Interviewer: What chemical problem does this site on the DUF5667 domain-containing protein from Candidatus Kerfeldbacteria pose?

Designer: Its helices mix greasy side chains with charged and polar ones, so a nanobody must cover the former while accommodating the latter. The structures and binding effects we discuss may be plausible, but all are computed, not measured.

Interviewer: The target is: MKKFIYPFLAFFVVLYLLFSYNEATKDDQGKVLSYSTTAEEKVLTPEELNQQYEEAIQGVANVMTALTAPVDSKSAISERLSAIKQLEETILEQKVPAQYQNLHLKLISLLADLQNPLVIQNSSSSPDYQIDFNTVKEGIDNLKTEYPWLSTH

The starting nanobody is: QVQLQESGGGLVQAGGSLRLSCAASGRTDLIKVMAWFRQTPGKEREFVAAIVWITGRTLYADSVKGRLTISRGNAKNTVSLQMNVLKPDDTAVYYCAATTQYGSVNDIYWGQGTQVTVSS

Co-folded model of the target and the binder:
């Protein structure tokens, strides 16, 4: 049994449950079609916004590295694309601190690089499962060097 | 290097529409993602939308889904932001950004910004 995968899945499950709980507590208001304009209901200092972003995104480099694992079937590709989409949605929902705007864009760019070859093979009648992720892996490693906390575990 | 120039900002009444453009020049063959951010005075710069260049896939912040649309522009190496049903809260400086990739090196480039003002 591959136990090293479970810590990453637990991270996503916890993050998913937090989003689902927050969505559920807002759903009573979500049935109202009016736009919410009470943006000042939570006034975060820059340091609090940084911490909130860091907590939401910590460990993301380890998850992206795991997503570069080999695939051997169309069903494996489909599962991988779903996992990448979930990670992408988590990242896009974050309010982005000024110091992390470039990091945010680099994460989006790396996620696109993970997706593109998988989408190509998923739509192919003769898939090539020998997908080379080396350039993406190097990009993730460079990100870890710049932001060591993305891989603290 | 990549240079980015935004255009199309201005004053518009609430409920109106506006279309922003961003033109990229330089090493545009290396562009992977183009994006829009916005910033109101006294607040952090906020992500708005992105487009993945090779696939055309679009990504949006929840706050703008359904009202703002990012797309490739008609001119080469441009991106557009169509802004509909504008609200005073959409008043901001809108910044274009691009990511590039050469091997494993990723760089980010920013435009100078274009002002959008939505009057009530």
């Amino acid at each position: 049994m591959k136990k090293f995968i479970y810590p990453f899945l637990a991270f996503f499950v916890v993050l998913y449950l937090l989003f689902s709980y927050n969505e559920a507590t807002k759903d009573d208001q979500g049935k109202v079609l009016s736009y919410s304009t009470t943006a000042e209901e939570k006034v975060l200092t820059p340091e609090e916004l940084n911490q909130q972003y860091e907590e939401a995104i910590q460990g993301v480099a380890n998850v992206m590295t795991a997503l570069t694992a080999p695939v051997d079937s169309k069903s494996a590709i489909s599962e991988r694309l779903s996992a990448i989409k979930q990670l992408e949605e988590t990242i896009l929902e974050q309010k982005v601190p000024a110091q992390y705007q470039n990091l945010h864009l680099k994460l989006i760019s790396l996620l696109a690089d993970l997706q593109n070859p998988l989408v190509i093979q998923n739509s192919s009648s003769s898939p090539d499962y020998q997908i080379d992720f080396n350039t993406v892996k190097e990009g993730i490693d460079n990100l870890k060097t710049e932001y060591p906390w993305l891989s603290t575990h | 290097q990549v240079q980015l120039q935004e255009s199309g900002g201005g004053l518009v009444q609430a409920g109106g529409s506006l279309r922003l453009s961003c033109a990229a020049s330089g090493r545009t063959d290396l562009i992977k993602v183009m994006a829009w951010f916005r910033q109101t005075p006294g607040k952090e710069r906020e992500f708005v939308a992105a487009i993945v260049w090779i696939t055309g896939r679009t990504l949006y912040a929840d706050s703008v889904k359904g009202r703002l649309t990012i797309s490739r522009g008609n001119a080469k190496n441009t991106v557009s932001l169509q802004m509909n049903v504008l609200k005073p809260d959409d008043t901001a400086v809108y910044y274009c950004a691009a990511t590039t990739q050469y091997g494993s090196v990723n760089d980010i480039y920013w435009g100078q910004g274009t002002q959008v003002t939505v009057s009530s």

Numbering is sequential along each chain, and substitutions are always the binder's. What is the impact of Val52Leu + Thr55Tyr + Thr99Glu + Asn106Lys?

Designer: Predicted binding strengthens, making this the running best. In CDR3, Lys106 reaches target Ser109 and Leu110 and takes over binder Lys32's salt bridge to target Asp113, while Glu99 keeps the hydrogen bond to target Ser109. In CDR2, Leu52 still meets target Ala112, and the larger Tyr55 rests against target Asn116. The added contact may explain the gain.

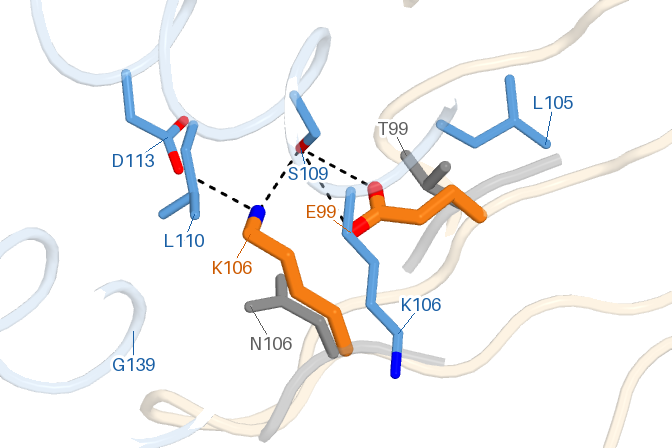
Asn106Lys and Thr99Glu near target Ser109 and Asp113, with old side chains gray, new ones orange and target residues blue. Dashes in these pictures mark polar contacts in a single prediction; the discussion ignores those that don't recur across predictions.

Interviewer: Which way does Arg57Ile + Gly103Arg + Ile108Thr shift affinity?

Designer: Sharply downward, in the prediction, with no reliable placement. Binder Arg57 had paired with target Glu88, and binder Ile108 had nestled against target Asn102, Leu105 and Lys106. Threonine offers that patch less hydrocarbon, one possible cause.

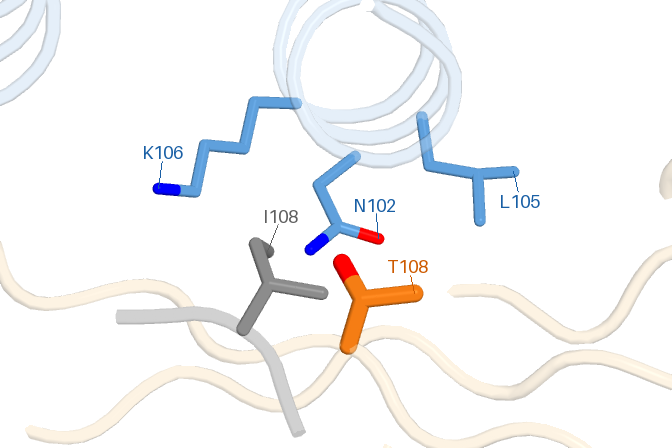
Ile108Thr beside target Asn102, Leu105 and Lys106.

Interviewer: Is binding lost or gained with Val33Pro + Tyr55Glu + Gly103Ala + Lys106Asp?

Designer: Much is predicted lost, and the pose is uncertain. Aspartate would put negative charge where the binder's lysine paired with target Asp113, and proline may distort CDR1.

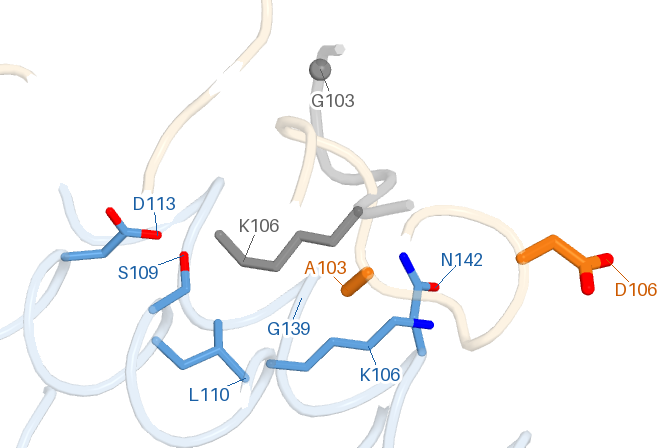
Lys106Asp and Gly103Ala, overlaid on the earlier pose, near target Asp113 and Gly139.

Interviewer: How does Ala35Ser + Gly103Lys + Lys106Arg + Ile108Met alter recognition?

Designer: Modelled recognition worsens greatly, leaving no dependable pose. Arginine keeps the charge facing target Asp113 and methionine stays greasy, so shape may matter, or the new charge at binder position 103.

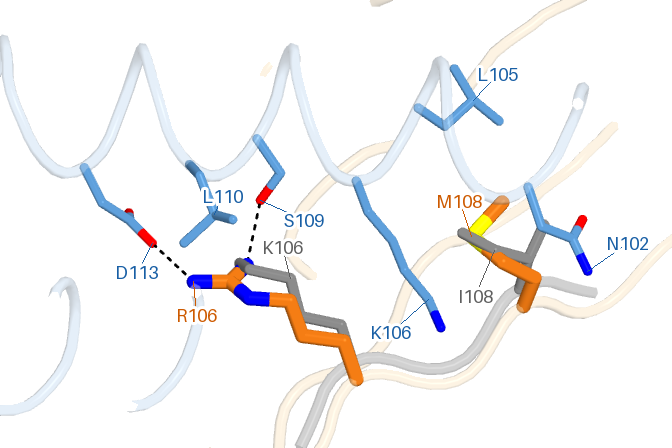
Lys106Arg and Ile108Met near target Leu105 and Asp113.

Interviewer: What does Arg57Ile + Thr58Pro + Thr100Ala do to binding strength?

Designer: It is predicted to fall steeply, without a settled pose. The binder's arginine links to target Glu88 and Gln115 go. Neither threonine touched the target steadily, but proline could disturb the CDR2 backbone.

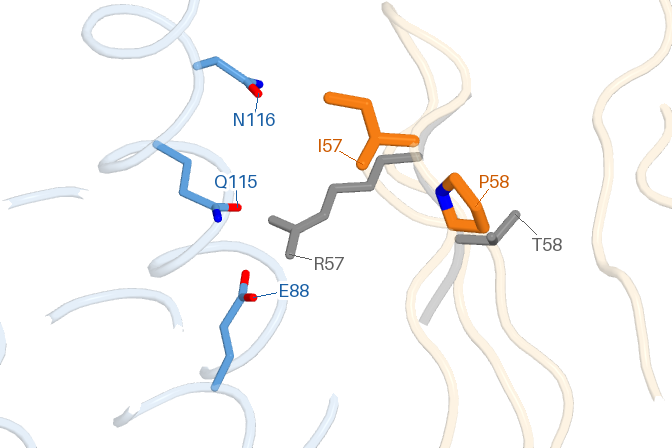
Arg57Ile and Thr58Pro near target Glu88 and Gln115.

Interviewer: Where does Leu52Asp + Arg57Asn + Ser104His move affinity?

Designer: Down, as modelled. Binder Asp52 and Asn57 hydrogen-bond to target Asn116, replacing the contact with target Ala112 and the salt bridge to target Glu88. Binder His104 bonds to target Glu138 instead of Asn142. The new bonds apparently fall short of compensating.

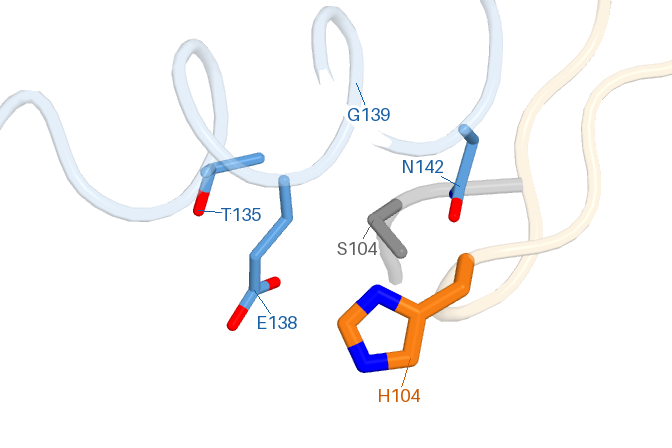
Ser104His near target Glu138 and Asn142.

Interviewer: Is binding lost or gained with Asp29Ser + Val33Ile + Gly103Leu?

Designer: Gained, by prediction, and this becomes the running best. In CDR1, Ile33's extra carbon reaches target Ile108 as well as Ser109, plausibly improving the fit. Binder Ser29 makes no steady contact, and binder Leu103 only grazes target Thr135.

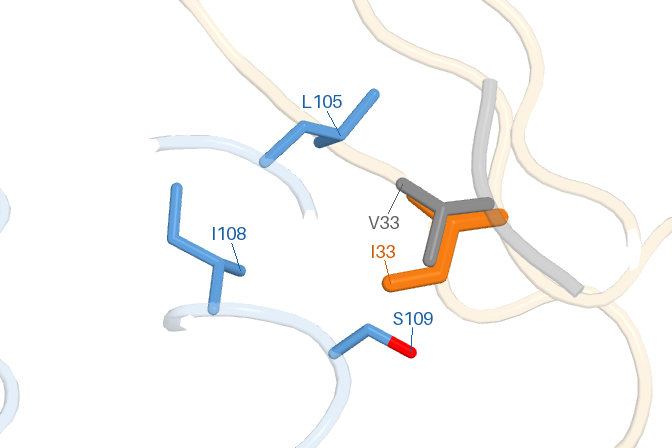
Val33Ile beside target Ile108 and Ser109.

Interviewer: How does recognition respond to Leu59His + Leu103Asp + Ser104Thr + Ile108Thr?

Designer: It is expected to deteriorate badly, and the placement is unreliable. Three greasy binder side chains turn polar, including the one against target Leu105. Binder Asp103 might also repel target Glu138.

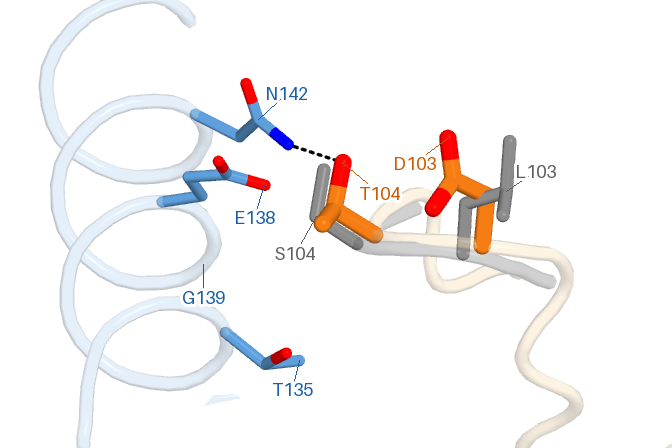
Ser104Thr and Leu103Asp near target Thr135, Glu138 and Asn142.

Interviewer: What is the effect of Tyr55Thr + Glu99Phe + Ile108Ser?

Designer: Predicted binding is far weaker, with no trustworthy pose. Phenylalanine cannot keep glutamate's hydrogen bond to target Ser109, and the other substitutions shrink side chains that covered target Asn116 and Leu105.

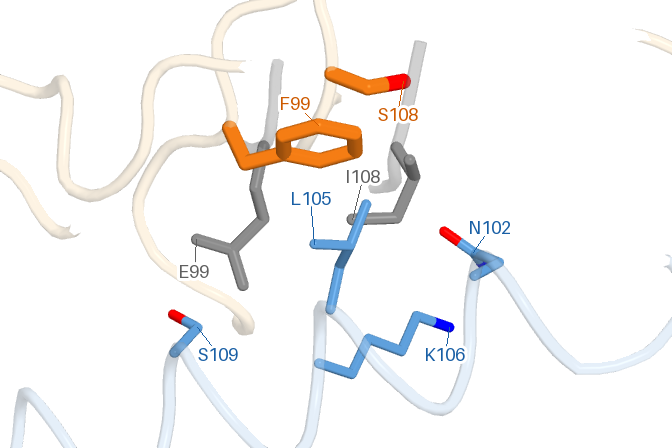
Glu99Phe and Ile108Ser near target Leu105 and Ser109.

Interviewer: Which direction does affinity take with Tyr55His + Leu59Met + Glu99Ile + Ser104Tyr?

Designer: Steeply down in the prediction, and the pose is unresolved. Isoleucine forfeits the bond to target Ser109, and tyrosine may be too bulky where serine bonded to target Asn142.

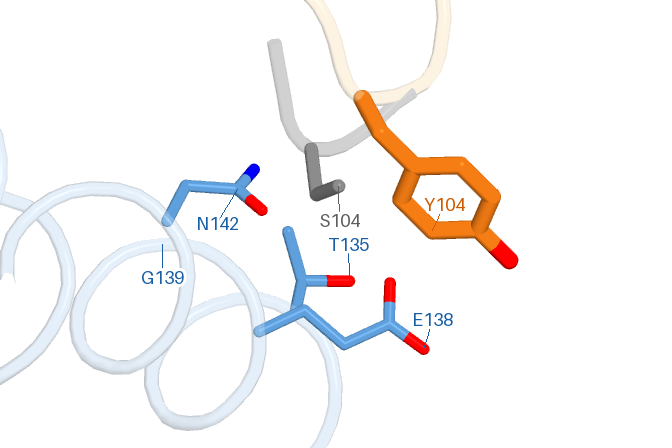
Ser104Tyr near target Glu138 and Asn142.

Interviewer: Is binding lost or gained with Ile33Val + Leu59Trp + Ile108Leu?

Designer: Computed binding declines heavily, with no convincing placement. All three stay hydrophobic, so shape seems responsible. Tryptophan may crowd target Glu88, and leucine branches differently against target Leu105.

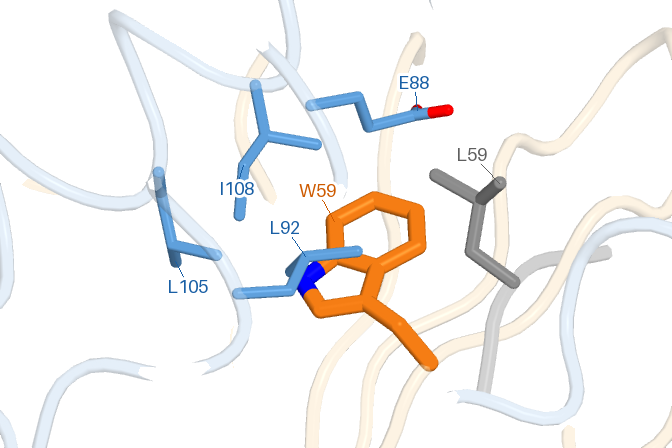
Leu59Trp near target Glu88 and Leu92.

Interviewer: How does Met34Ser + Ile54Gly + Arg57Ile change recognition?

Designer: Predicted recognition improves greatly, giving a new running best. Binder Ile57 lies against target Asn116, giving up arginine's salt bridge to target Glu88 but also its unfavorable closeness to target Lys85. In the binder's framework, Glu44 gains contact with target Val96, Glu46 pairs with target Lys95, and Asp62 bonds to target Glu93 through backbone.

Binder positions 34 and 54 make no steady contact, so any effect is probably indirect. Arg57Ile also appeared in two poor trials, so its companions evidently matter.

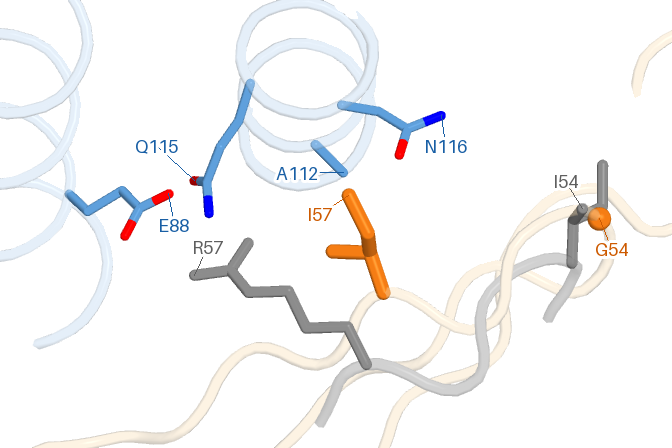
Arg57Ile and Ile54Gly near target Glu88 and Asn116.

Interviewer: What impact does Ile33Thr + Tyr55Glu + Ile57Ser + Glu99Tyr have?

Designer: Expected binding drops a long way, and the pose is doubtful. The binder's tyrosine and isoleucine against target Asn116 both become smaller and more polar, while a bulky ring replaces the glutamate bonded to target Ser109.

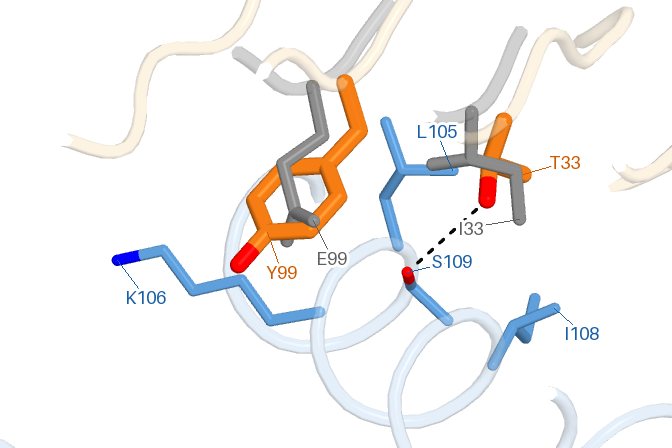
Glu99Tyr and Ile33Thr near target Ile108 and Ser109.

Interviewer: Which way does Ile33Asp + Leu52Glu + Ala97Val push affinity?

Designer: Far downward, in the model, and the nanobody docks differently. Binder positions 33 and 52 leave target Ser109 and Ala112 for target Phe11 and Phe8. The original patch, next to target Asp113, probably disfavors these acids.

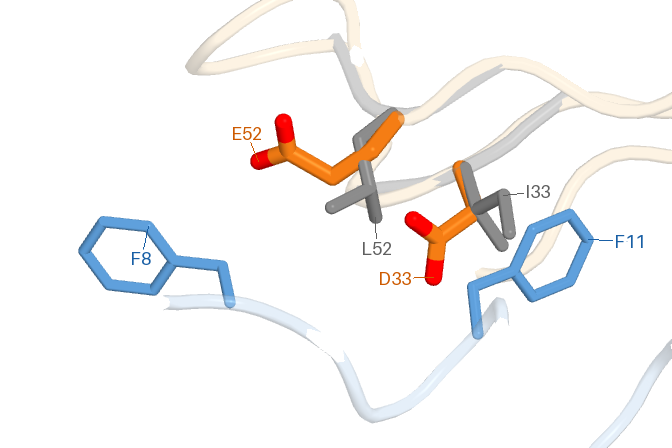
Leu52Glu and Ile33Asp near target Phe8 and Phe11, with the old binder overlaid on the new pose.

Interviewer: Is binding lost or gained with Ile33Val + Leu52Val + Ile57Arg + Glu99Asp?

Designer: A great deal is predicted lost. Binder Arg57 regains target Glu88, and binder Asp99 pairs with target Lys106. But binder Val52 only brushes target Ala112, and the recently gained framework contacts with target Glu93, Lys95 and Val96 disappear. New salt bridges are no guarantee of improvement.

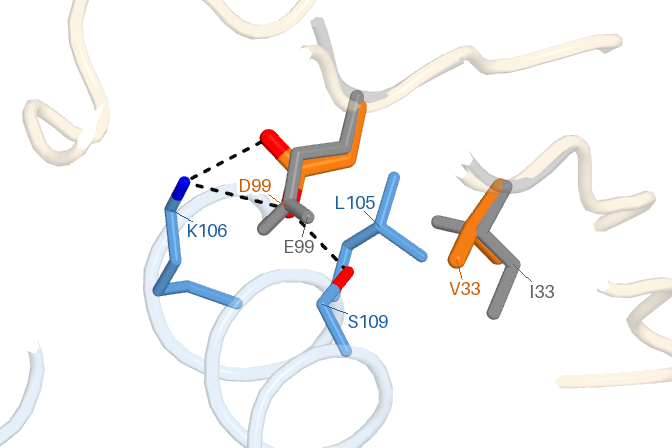
Glu99Asp and Ile33Val near target Lys106 and Ser109, with the old binder overlaid on the new pose.

Interviewer: How is recognition affected by Leu59Glu + Ala97Met + Ala98Val?

Designer: It is predicted to worsen markedly, with no secure pose. Binder Glu59 would bring like charge near target Glu88. Both alanines only skimmed target Leu105, but larger residues might crowd the base of CDR3.

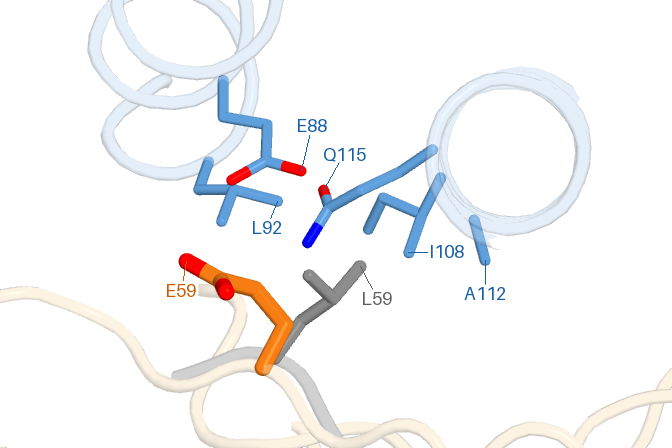
Leu59Glu, overlaid on the earlier pose, near target Glu88 and Leu92.

Interviewer: Which design comes out best overall?

Designer: The one from the Met34Ser + Ile54Gly + Arg57Ile trial, which also carries Val52Leu + Thr55Tyr + Thr99Glu + Asn106Lys and Asp29Ser + Val33Ile + Gly103Leu. Its predicted binding is far better than the start's, with a confidently modelled interface.

Its sequence is: QVQLQESGGGLVQAGGSLRLSCAASGRTSLIKISAWFRQTPGKEREFVAAILWGYGITLYADSVKGRLTISRGNAKNTVSLQMNVLKPDDTAVYYCAAETQYLSVKDIYWGQGTQVTVSS

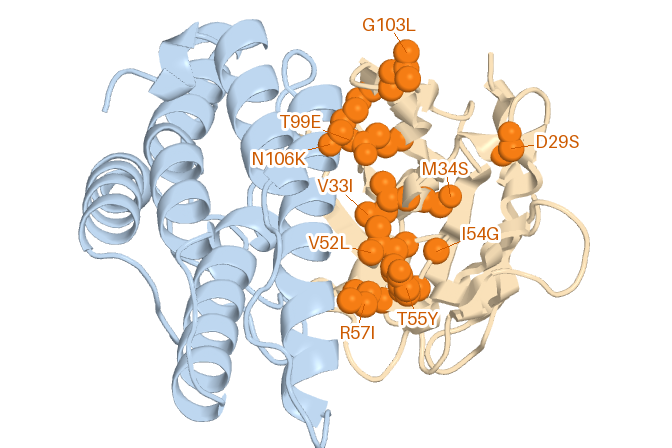
The final complex, target pale blue and binder pale orange, with side chains that differ from the start as orange spheres.

Interviewer: What does this target want from a binder?

Designer: The predictions favor well-fitted nonpolar or aromatic side chains: binder Ile108 against target Leu105, Ile33 against target Ser109, Leu52 against target Ala112, and Tyr55 and Ile57 against target Asn116. They favor a hydrogen-bonding partner for target Ser109, such as binder Glu99, and a lysine for target Asp113, which in the final model is binder Lys32 rather than Lys106.

The binder's framework carries much of the rest. Phe37, Phe47 and Trp110 cover target His104, Leu92 and Gln101, respectively, while binder residues 44 to 46 engage target Lys95 and Val96.

The predictions argue against acids at binder positions 33, 52, 55, 59 and 106, replacing binder Ile108, and putting hydrophobic bulk at binder position 99. Every substitution came with others, so these remain inferences from combinations.